# Designing a minibinder against a DUF465 domain-containing protein

The target was a protein containing DUF465, a domain of unknown function, and the sequence used may represent just one domain of it. The binder was a helical miniprotein of 92 residues.

Target sequence: MSEYMQMTLEQLQQEHAELLQFNEGLDKKYKHHAARAEKYKRKCEAIENLLINPVDQDMTLKAIKTVIERVGEV

Starting binder: MKKSKKELLEELKEASINMLENYLEEFDEYEDEDVPEDEKALAEKARELLAYLKKNPVDEDLLEELLTWAAMGISDKETAKEMKEILKEIKN

The two are predicted to dock like this:
Amino acid sequence: MSEYMQMTLEQLQQEHAELLQFNEGLDKKYKHHAARAEKYKRKCEAIENLLINPVDQDMTLKAIKTVIERVGEV
Amino acid sequence: MKKSKKELLEELKEASINMLENYLEEFDEYEDEDVPEDEKALAEKARELLAYLKKNPVDEDLLEELLTWAAMGISDKETAKEMKEILKEIKN
């Protein structure tokens, strides 16, 4: 507490800027991982939807291949 | 219960159009800079398919594509379930 009262305005401004940059970087990492997790969840759900009460064996296998290959990047 | 294949294909067309329109309305709510490249590519494929379906019937070559879209859950669960059931009747 008292050590902060002895910091210069310039030192406080520098620390604030560094914290803002760090926070922006952390937010980007969070959003990236959240988006990636959502893509995997959607792929898994799509495959489950295809396997439960399947329409046709051949169509189901082809649709699963498509989901795995990237179309499931909804 | 005893619908013809032609009737089933027409119902699938209408459900598919509804699915794609709902997906694209939700997609258009996002700002371009916040949308990943692969989601933009998927939305462009959806636009192309929607434009095709508004001018053309569903044929045998589209059934796998529509099954894939329904499975991905890009719209509500009721529409996806409807499309899957129609597809099952077409294949039976």
């Amino acid at each position: 507490m008292s050590e902060y009262m002895q910091m210069t305005l310039e030192q406080l401004q520098q620390e604030h800027a560094e914290l803002l940059q760090f926070n922006e970087g952390l937010d980007k990492k969070y959003k990236h991982h959240a988006a990636r997790a959502e893509k995997y969840k959607r792929k898994c759900e799509a495959i489950e939807n295809l396997l439960i009460n399947p329409v046709d064996q051949d169509m189901t296998l082809k649709a699963i291949k498509t989901v795995i290959e990237r179309v499931g990047e909804v | 219960m005893k619908k013809s294949k032609k009737e089933l294909l027409e119902e699938l067309k209408e459900a598919s159009i509804n699915m794609l329109e709902n997906y694209l309305e939700e997609f258009d709510e996002y700002e371009d800079e916040d949308v990943p490249e692969d989601e933009k590519a998927l939305a462009e494929k959806a636009r192309e398919l929607l434009a095709y379906l508004k001018k053309n019937p569903v044929d045998e070559d589209l059934l796998e594509e529509l099954l894939t879209w329904a499975a991905m859950g890009i719209s509500d669960k009721e529409t996806a379930k409807e499309m899957k059931e129609i597809l099952k009747e077409i294949k039976n």

The site lay in the target's C-terminal half, on two helices, the loop joining them and the chain's tail. The binder faced it mainly with helices 3 and 4, with helix 2 at the edge. Each trial altered the incumbent, the best design up to that point. All structures and outcomes here came from computational prediction and assessment of the interface, not from measurement.

## Trial 1: L42S

Introducing L42S gave no predicted shift in binding. Leu42, on binder helix 2, had no steady contact with the target, and the smaller, polar serine only grazed the target's Val74. Meanwhile, the binder's Met72 moved from the target's Val71 to its Val67, trading one hydrophobic partner for another. The starting design remained the incumbent.

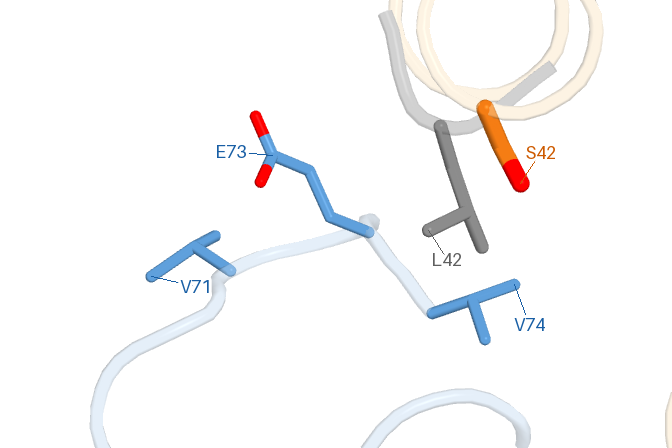
The L42S substitution near target Val71, Glu73 and Val74, with the old side chain in gray, the new one in orange and target residues in blue. Here and below, any dashes link polar atoms that lie close in one sampled model; a bond that most other predictions lack is treated as absent in the text.

## Trial 2: K84L

K84L was predicted to be unfavorable for binding. From binder helix 4, Lys84 had hydrogen-bonded to the backbone of the target's Asn49, Ile52 and Asn53 and packed against its Val55. The variant could not be placed reliably and was dropped. Lysine's amino group suits the exposed carbonyls where a helix ends, and leucine, with no side-chain donor, presumably left them unsatisfied.

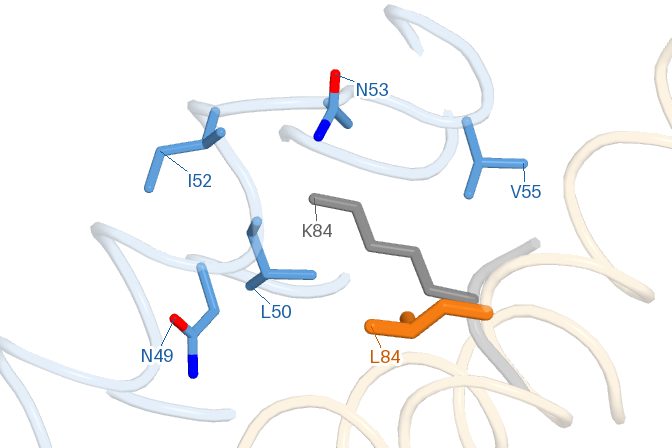
K84L beside target Asn49, Leu50, Ile52, Asn53 and Val55.

## Trial 3: M72D

M72D made predicted binding much weaker. Met72, on binder helix 3, had rested against the target's Val71. No dependable pose emerged with aspartate, so its contacts were unknown. A short, charged side chain probably could neither reach the valine nor shed its water cheaply beside it. Methionine stayed.

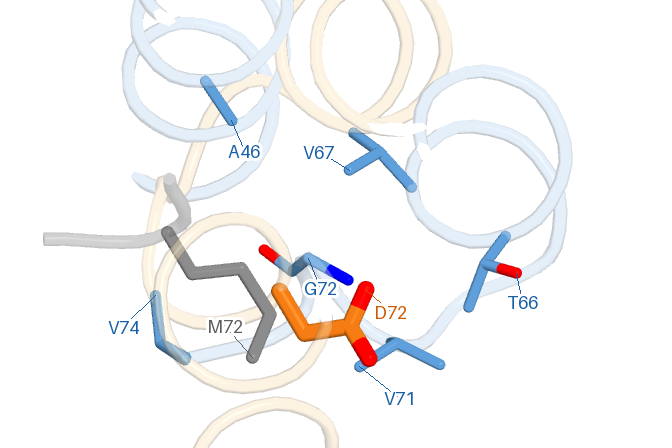
M72D, overlaid on the incumbent's pose, with target Ala46, Thr66, Val67, Val71, Gly72 and Val74.

## Trial 4: N18E

With N18E, the models showed essentially no change in binding. Neither asparagine nor glutamate made steady target contact from this position on binder helix 1, so the added charge apparently had nothing across the interface to act on. The substitution was not kept.

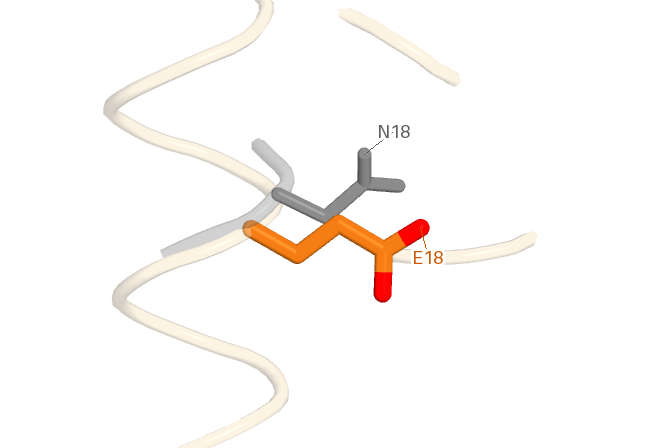
N18E, with no target residue close enough to be drawn.

## Trial 5: L42F/L67V/M72L

L42F/L67V/M72L was strongly unfavorable for predicted binding. The binder's Leu67, on helix 3, had packed against the target's Leu50, Met59 and Ala63, and its Met72 against the target's Val71, while its Leu42 had no steady partner. The variant's placement was uncertain, and it was discarded. All three replacements were hydrophobic, so shape may have mattered: valine is shorter than leucine and less suited to a helix. No single substitution could be blamed, however.

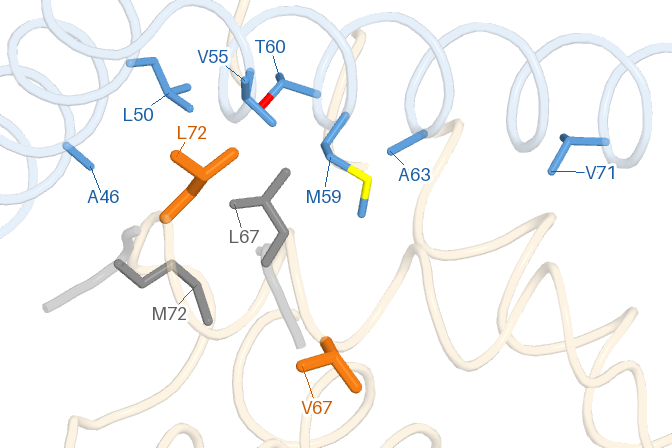
M72L and L67V among target Ala46, Leu50, Val55, Met59, Thr60, Ala63 and Val71.

## Trial 6: I74L

I74L left modelled binding about the same. The position lay in a binder loop, and neither isomer touched the target consistently. Moving a methyl branch there seemed to matter little, and the incumbent stood.

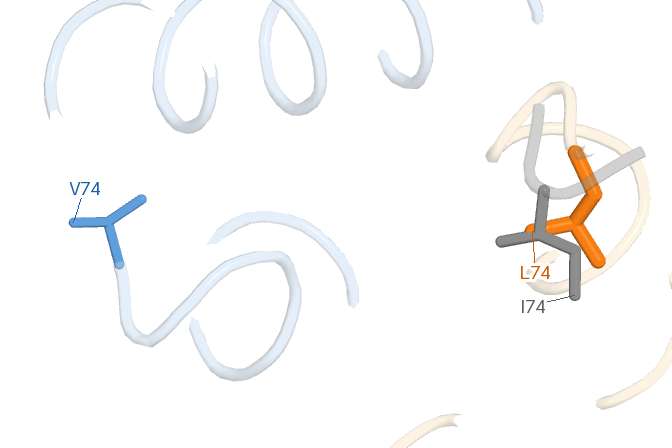
I74L in the binder, shown with the target's Val74.

## Trial 7: L66F/M72D/K84L

Introducing L66F/M72D/K84L brought a large decline in predicted binding. Leu66, on binder helix 3, had no steady target contact, but the other substitutions removed Met72's packing and Lys84's hydrogen bonds to the target backbone. The variant found no convincing pose and was set aside. M72D and K84L had each been harmful alone and could account for the result, leaving the effect of phenylalanine unknown.

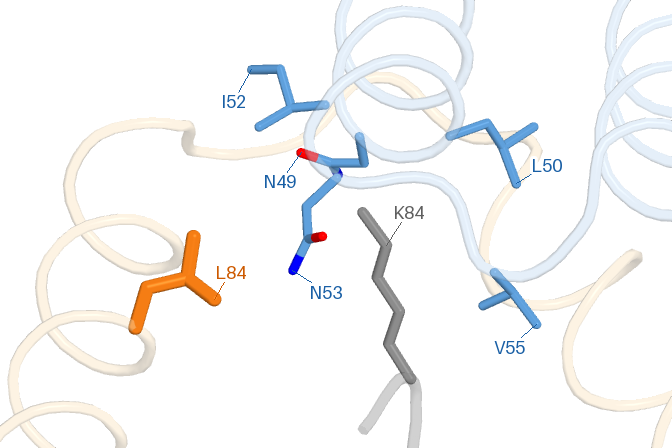
K84L, overlaid on the incumbent's pose, with target Asn49, Leu50, Ile52, Asn53 and Val55.

## Trial 8: L63Q/E64R/L67K

L63Q/E64R/L67K was computed to be highly unfavorable for binding. On binder helix 3, Leu63 had brushed the target's Met59, Glu64 had lain against its Lys62, and Leu67 had covered its Leu50, Met59 and Ala63. With no trustworthy pose, the explanation could only be inferred: lysine would bring charge into a hydrophobic patch, and arginine would face the target's positive Lys62. None of the three was carried forward.

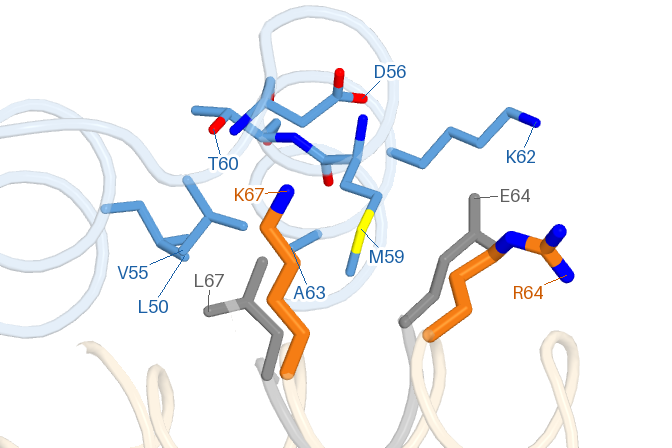
L67K and E64R, overlaid on the incumbent's pose, with target Leu50, Val55, Asp56, Met59, Thr60, Lys62 and Ala63.

## Trial 9: K88E

K88E made expected binding weaker. Lys88, on binder helix 4, had hydrogen-bonded to the target's Asn53 and packed on its Val55. The glutamate variant could not be positioned with confidence. It had lost a hydrogen-bond donor and gained negative charge near a loop carrying the target's Asp56, either of which might have hurt. Lysine was retained.

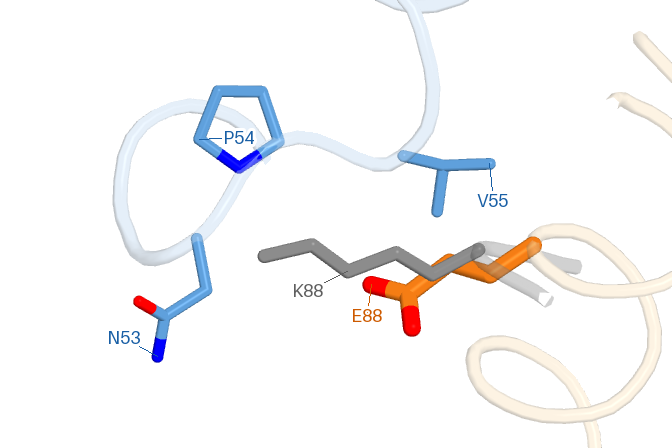
K88E next to target Asn53, Pro54 and Val55.

## Trial 10: T68V

Introducing T68V produced a large improvement in predicted binding. Thr68, on binder helix 3, had packed only against the target's Thr66, whereas valine also engaged its Ala63. The two side chains are nearly the same shape, with a methyl replacing the hydroxyl, so the gain probably came from presenting a fully nonpolar surface to this helix face. At the edge of the site, the binder's Asp38 lost its salt bridge to the target's Lys39 and came to rest on the target's Val74. This variant became the incumbent.

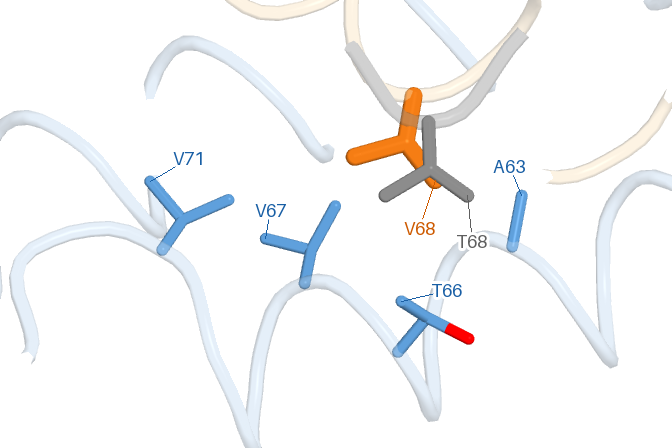
T68V facing target Ala63, Thr66, Val67 and Val71.

## Trial 11: K88R

K88R was neutral for modelled binding. In place of the binder lysine's hydrogen bond to target Asn53 and packing on Val55, arginine bonded to the backbone of target Asn53 and Pro54 and lay against Asn53. Taken with K88E, this suggested that a long, positive donor suited the position, whichever acceptors it reached. The incumbent kept Lys88.

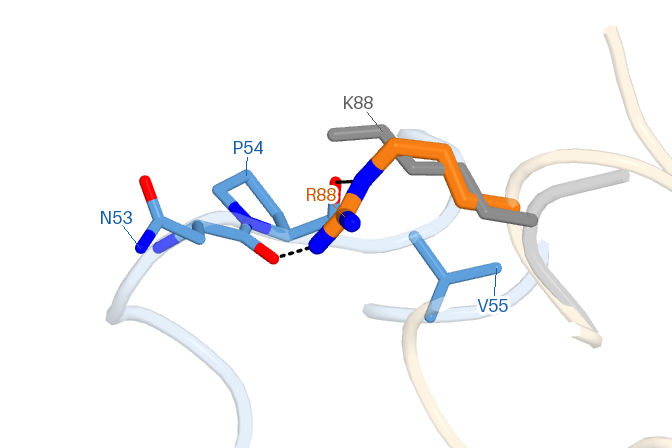
K88R alongside target Asn53, Pro54 and Val55.

## Trial 12: L49D/V68E/M72D

L49D/V68E/M72D made computed binding far weaker. Leu49, on binder helix 2, had no steady target contact, while Val68 had packed on the target's Ala63 and Thr66, and Met72 on its Val71. No reliable complex was obtained, and the variant was dropped. Carboxylates were likely poor partners for that largely nonpolar surface, but M72D had been very damaging alone, so the other two substitutions could not be judged separately.

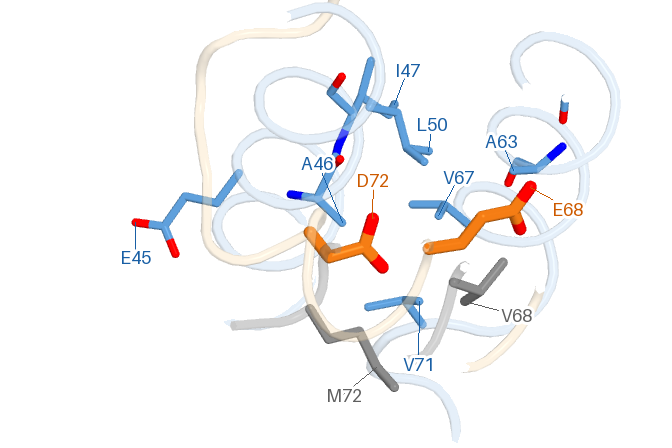
V68E and M72D, overlaid on the incumbent's pose, with target Glu45, Ala46, Ile47, Leu50, Met59, Ala63, Val67 and Val71.

## Trial 13: D38T/E64L/K91R

Introducing D38T/E64L/K91R improved predicted binding. On binder helix 2, Thr38 kept the packing on the target's Val74 but gave up a salt bridge that Asp38 had by then formed with the target's Arg42. On helix 3, Leu64 lost glutamate's hydrogen bond to target Thr66, kept the contacts with target Lys62 and Ala63, and added Met59. On helix 4, Lys91 had simply packed on the target's Asp56 and Met59, whereas Arg91 formed salt bridges with Asp56 and Asp58 and packed on Val55 and Met59.

Broader hydrophobic coverage and a guanidinium group spanning the aspartates were both plausible contributors, though neither was tested alone. All three substitutions joined T68V in the new incumbent.

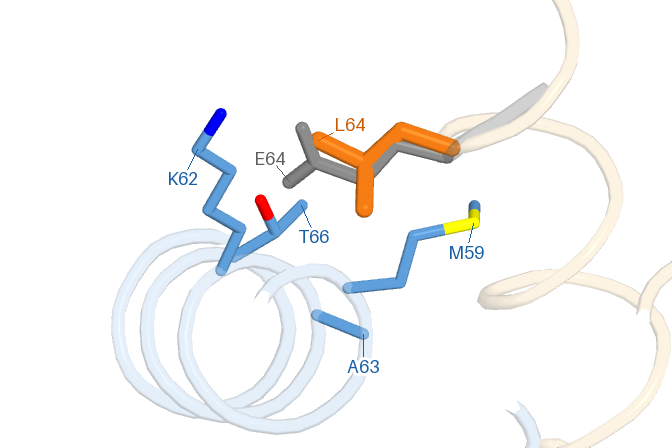
E64L against target Met59, Lys62, Ala63 and Thr66.

## Trial 14: M72W

M72W was unfavorable for binding in the models. The binder's methionine had packed on the target's Val71, while tryptophan instead reached its Arg42, Lys43, Ala46, Val67 and Val74. The binder's Leu42 gained contact with target Val74, but its Thr38 lost that contact, and its Leu64 parted from target Met59. The bulky ring may have shifted the binder out of its better fit, despite touching more residues. Met72 was kept.

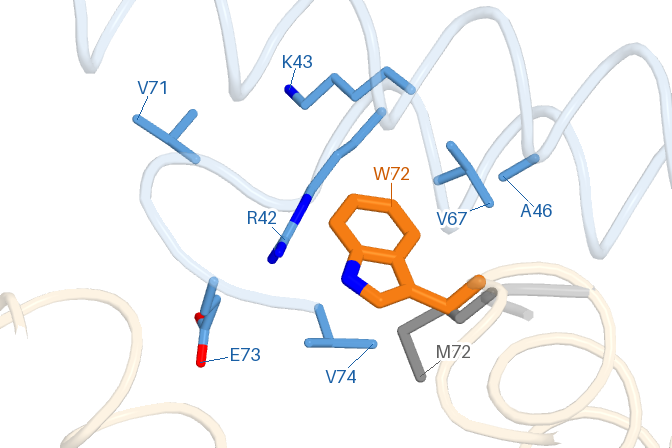
M72W among target Arg42, Lys43, Ala46, Val67, Val71, Glu73 and Val74.

## Trial 15: L67G/V68Q/A71F

L67G/V68Q/A71F weakened predicted binding greatly. On binder helix 3, Leu67 had contacted the target's Leu50, Val55, Met59 and Ala63, and Val68 its Ala63 and Thr66. The binder's Ala71 had sat against target Ala46 and Leu50, with a backbone hydrogen bond to target Asn49. The variant had no well-defined pose and was discarded. Glycine could have left a cavity, glutamine added polarity and phenylalanine crowded a close approach, but these effects were inseparable.

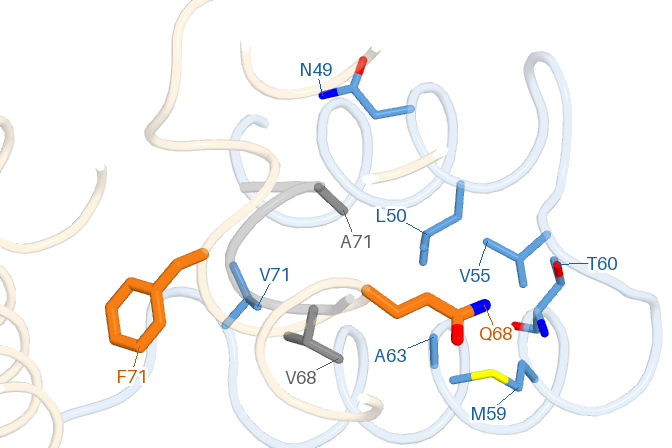
V68Q and A71F, overlaid on the incumbent's pose, with target Asn49, Leu50, Val55, Met59, Thr60, Ala63 and Val71.

## Trial 16: L64N/L67E/A71F

With L64N/L67E/A71F, expected binding fell sharply. The binder's Leu64 and Leu67 had shared the target's Met59 and Ala63, and its Ala71 had nestled against target Ala46 and Leu50. The prediction gave no credible placement. Polar and charged replacements probably undid the hydrophobic packing, and the aromatic ring may have lacked room, although the individual costs were unknown. The incumbent was unchanged.

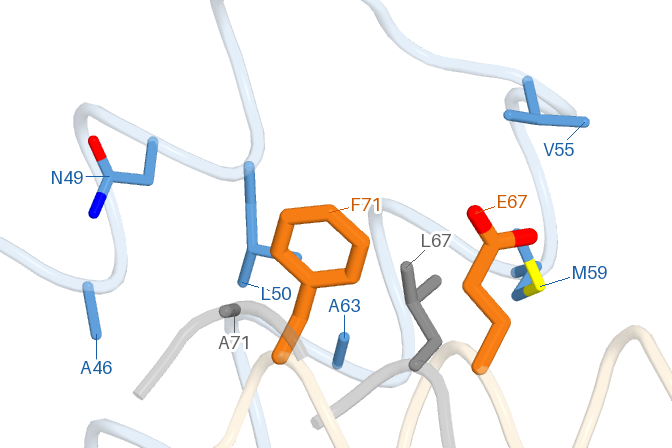
A71F and L67E with target Ala46, Asn49, Leu50, Val55, Met59 and Ala63.

## The resulting design

The best design overall came from trial 13 and carried D38T/E64L/T68V/K91R. It was predicted to bind far better than the starting binder, with a confidently modelled interface.

Final binder: MKKSKKELLEELKEASINMLENYLEEFDEYEDEDVPETEKALAEKARELLAYLKKNPVDEDLLLELLVWAAMGISDKETAKEMKEILKEIRN

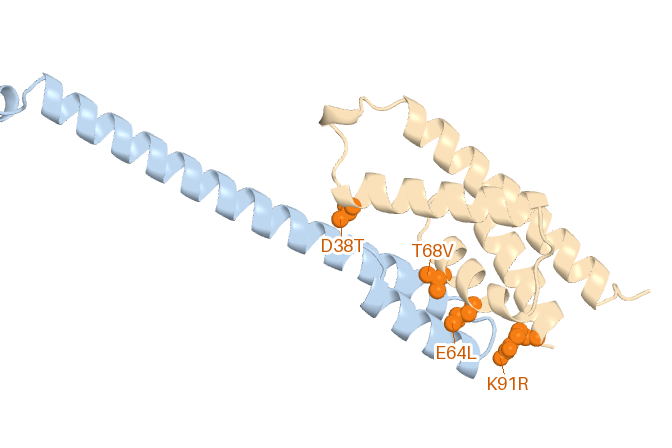
The whole final complex, with the target in pale blue, the binder in pale orange and side chains that differ from the start as orange spheres.

## What this target wants from a binder

The predictions favored a closely fitted hydrophobic face on binder helix 3. Leu64, Leu67 and Val68 converged on the target's Ala63, with the leucines also covering its Met59. The binder's small Ala71 sat against target Ala46 and Leu50, and its flexible Met72 met target Val71. Valine at position 68 was the only gain traced to a single substitution, while support for the residues at 64, 67 and 71 came from contacts and combined changes.

On helix 4, the predictions favored long, positive hydrogen-bond donors: lysine at 84 for the backbone of target Asn49, Ile52 and Asn53, lysine or arginine at 88, and, less certainly, arginine at 91 for target Asp56 and Asp58. The binder's Leu87 added packing on target Val55, and its Glu39 and Glu85 made polar contacts with target Arg42 and Asn53 respectively, though these three were never varied.

Single substitutions at binder positions 18, 42 and 74 changed little. The predictions argued against aspartate or tryptophan at 72, leucine at 84 and glutamate at 88, and against combinations that put charged or polar residues into the hydrophobic face or shortened Leu67.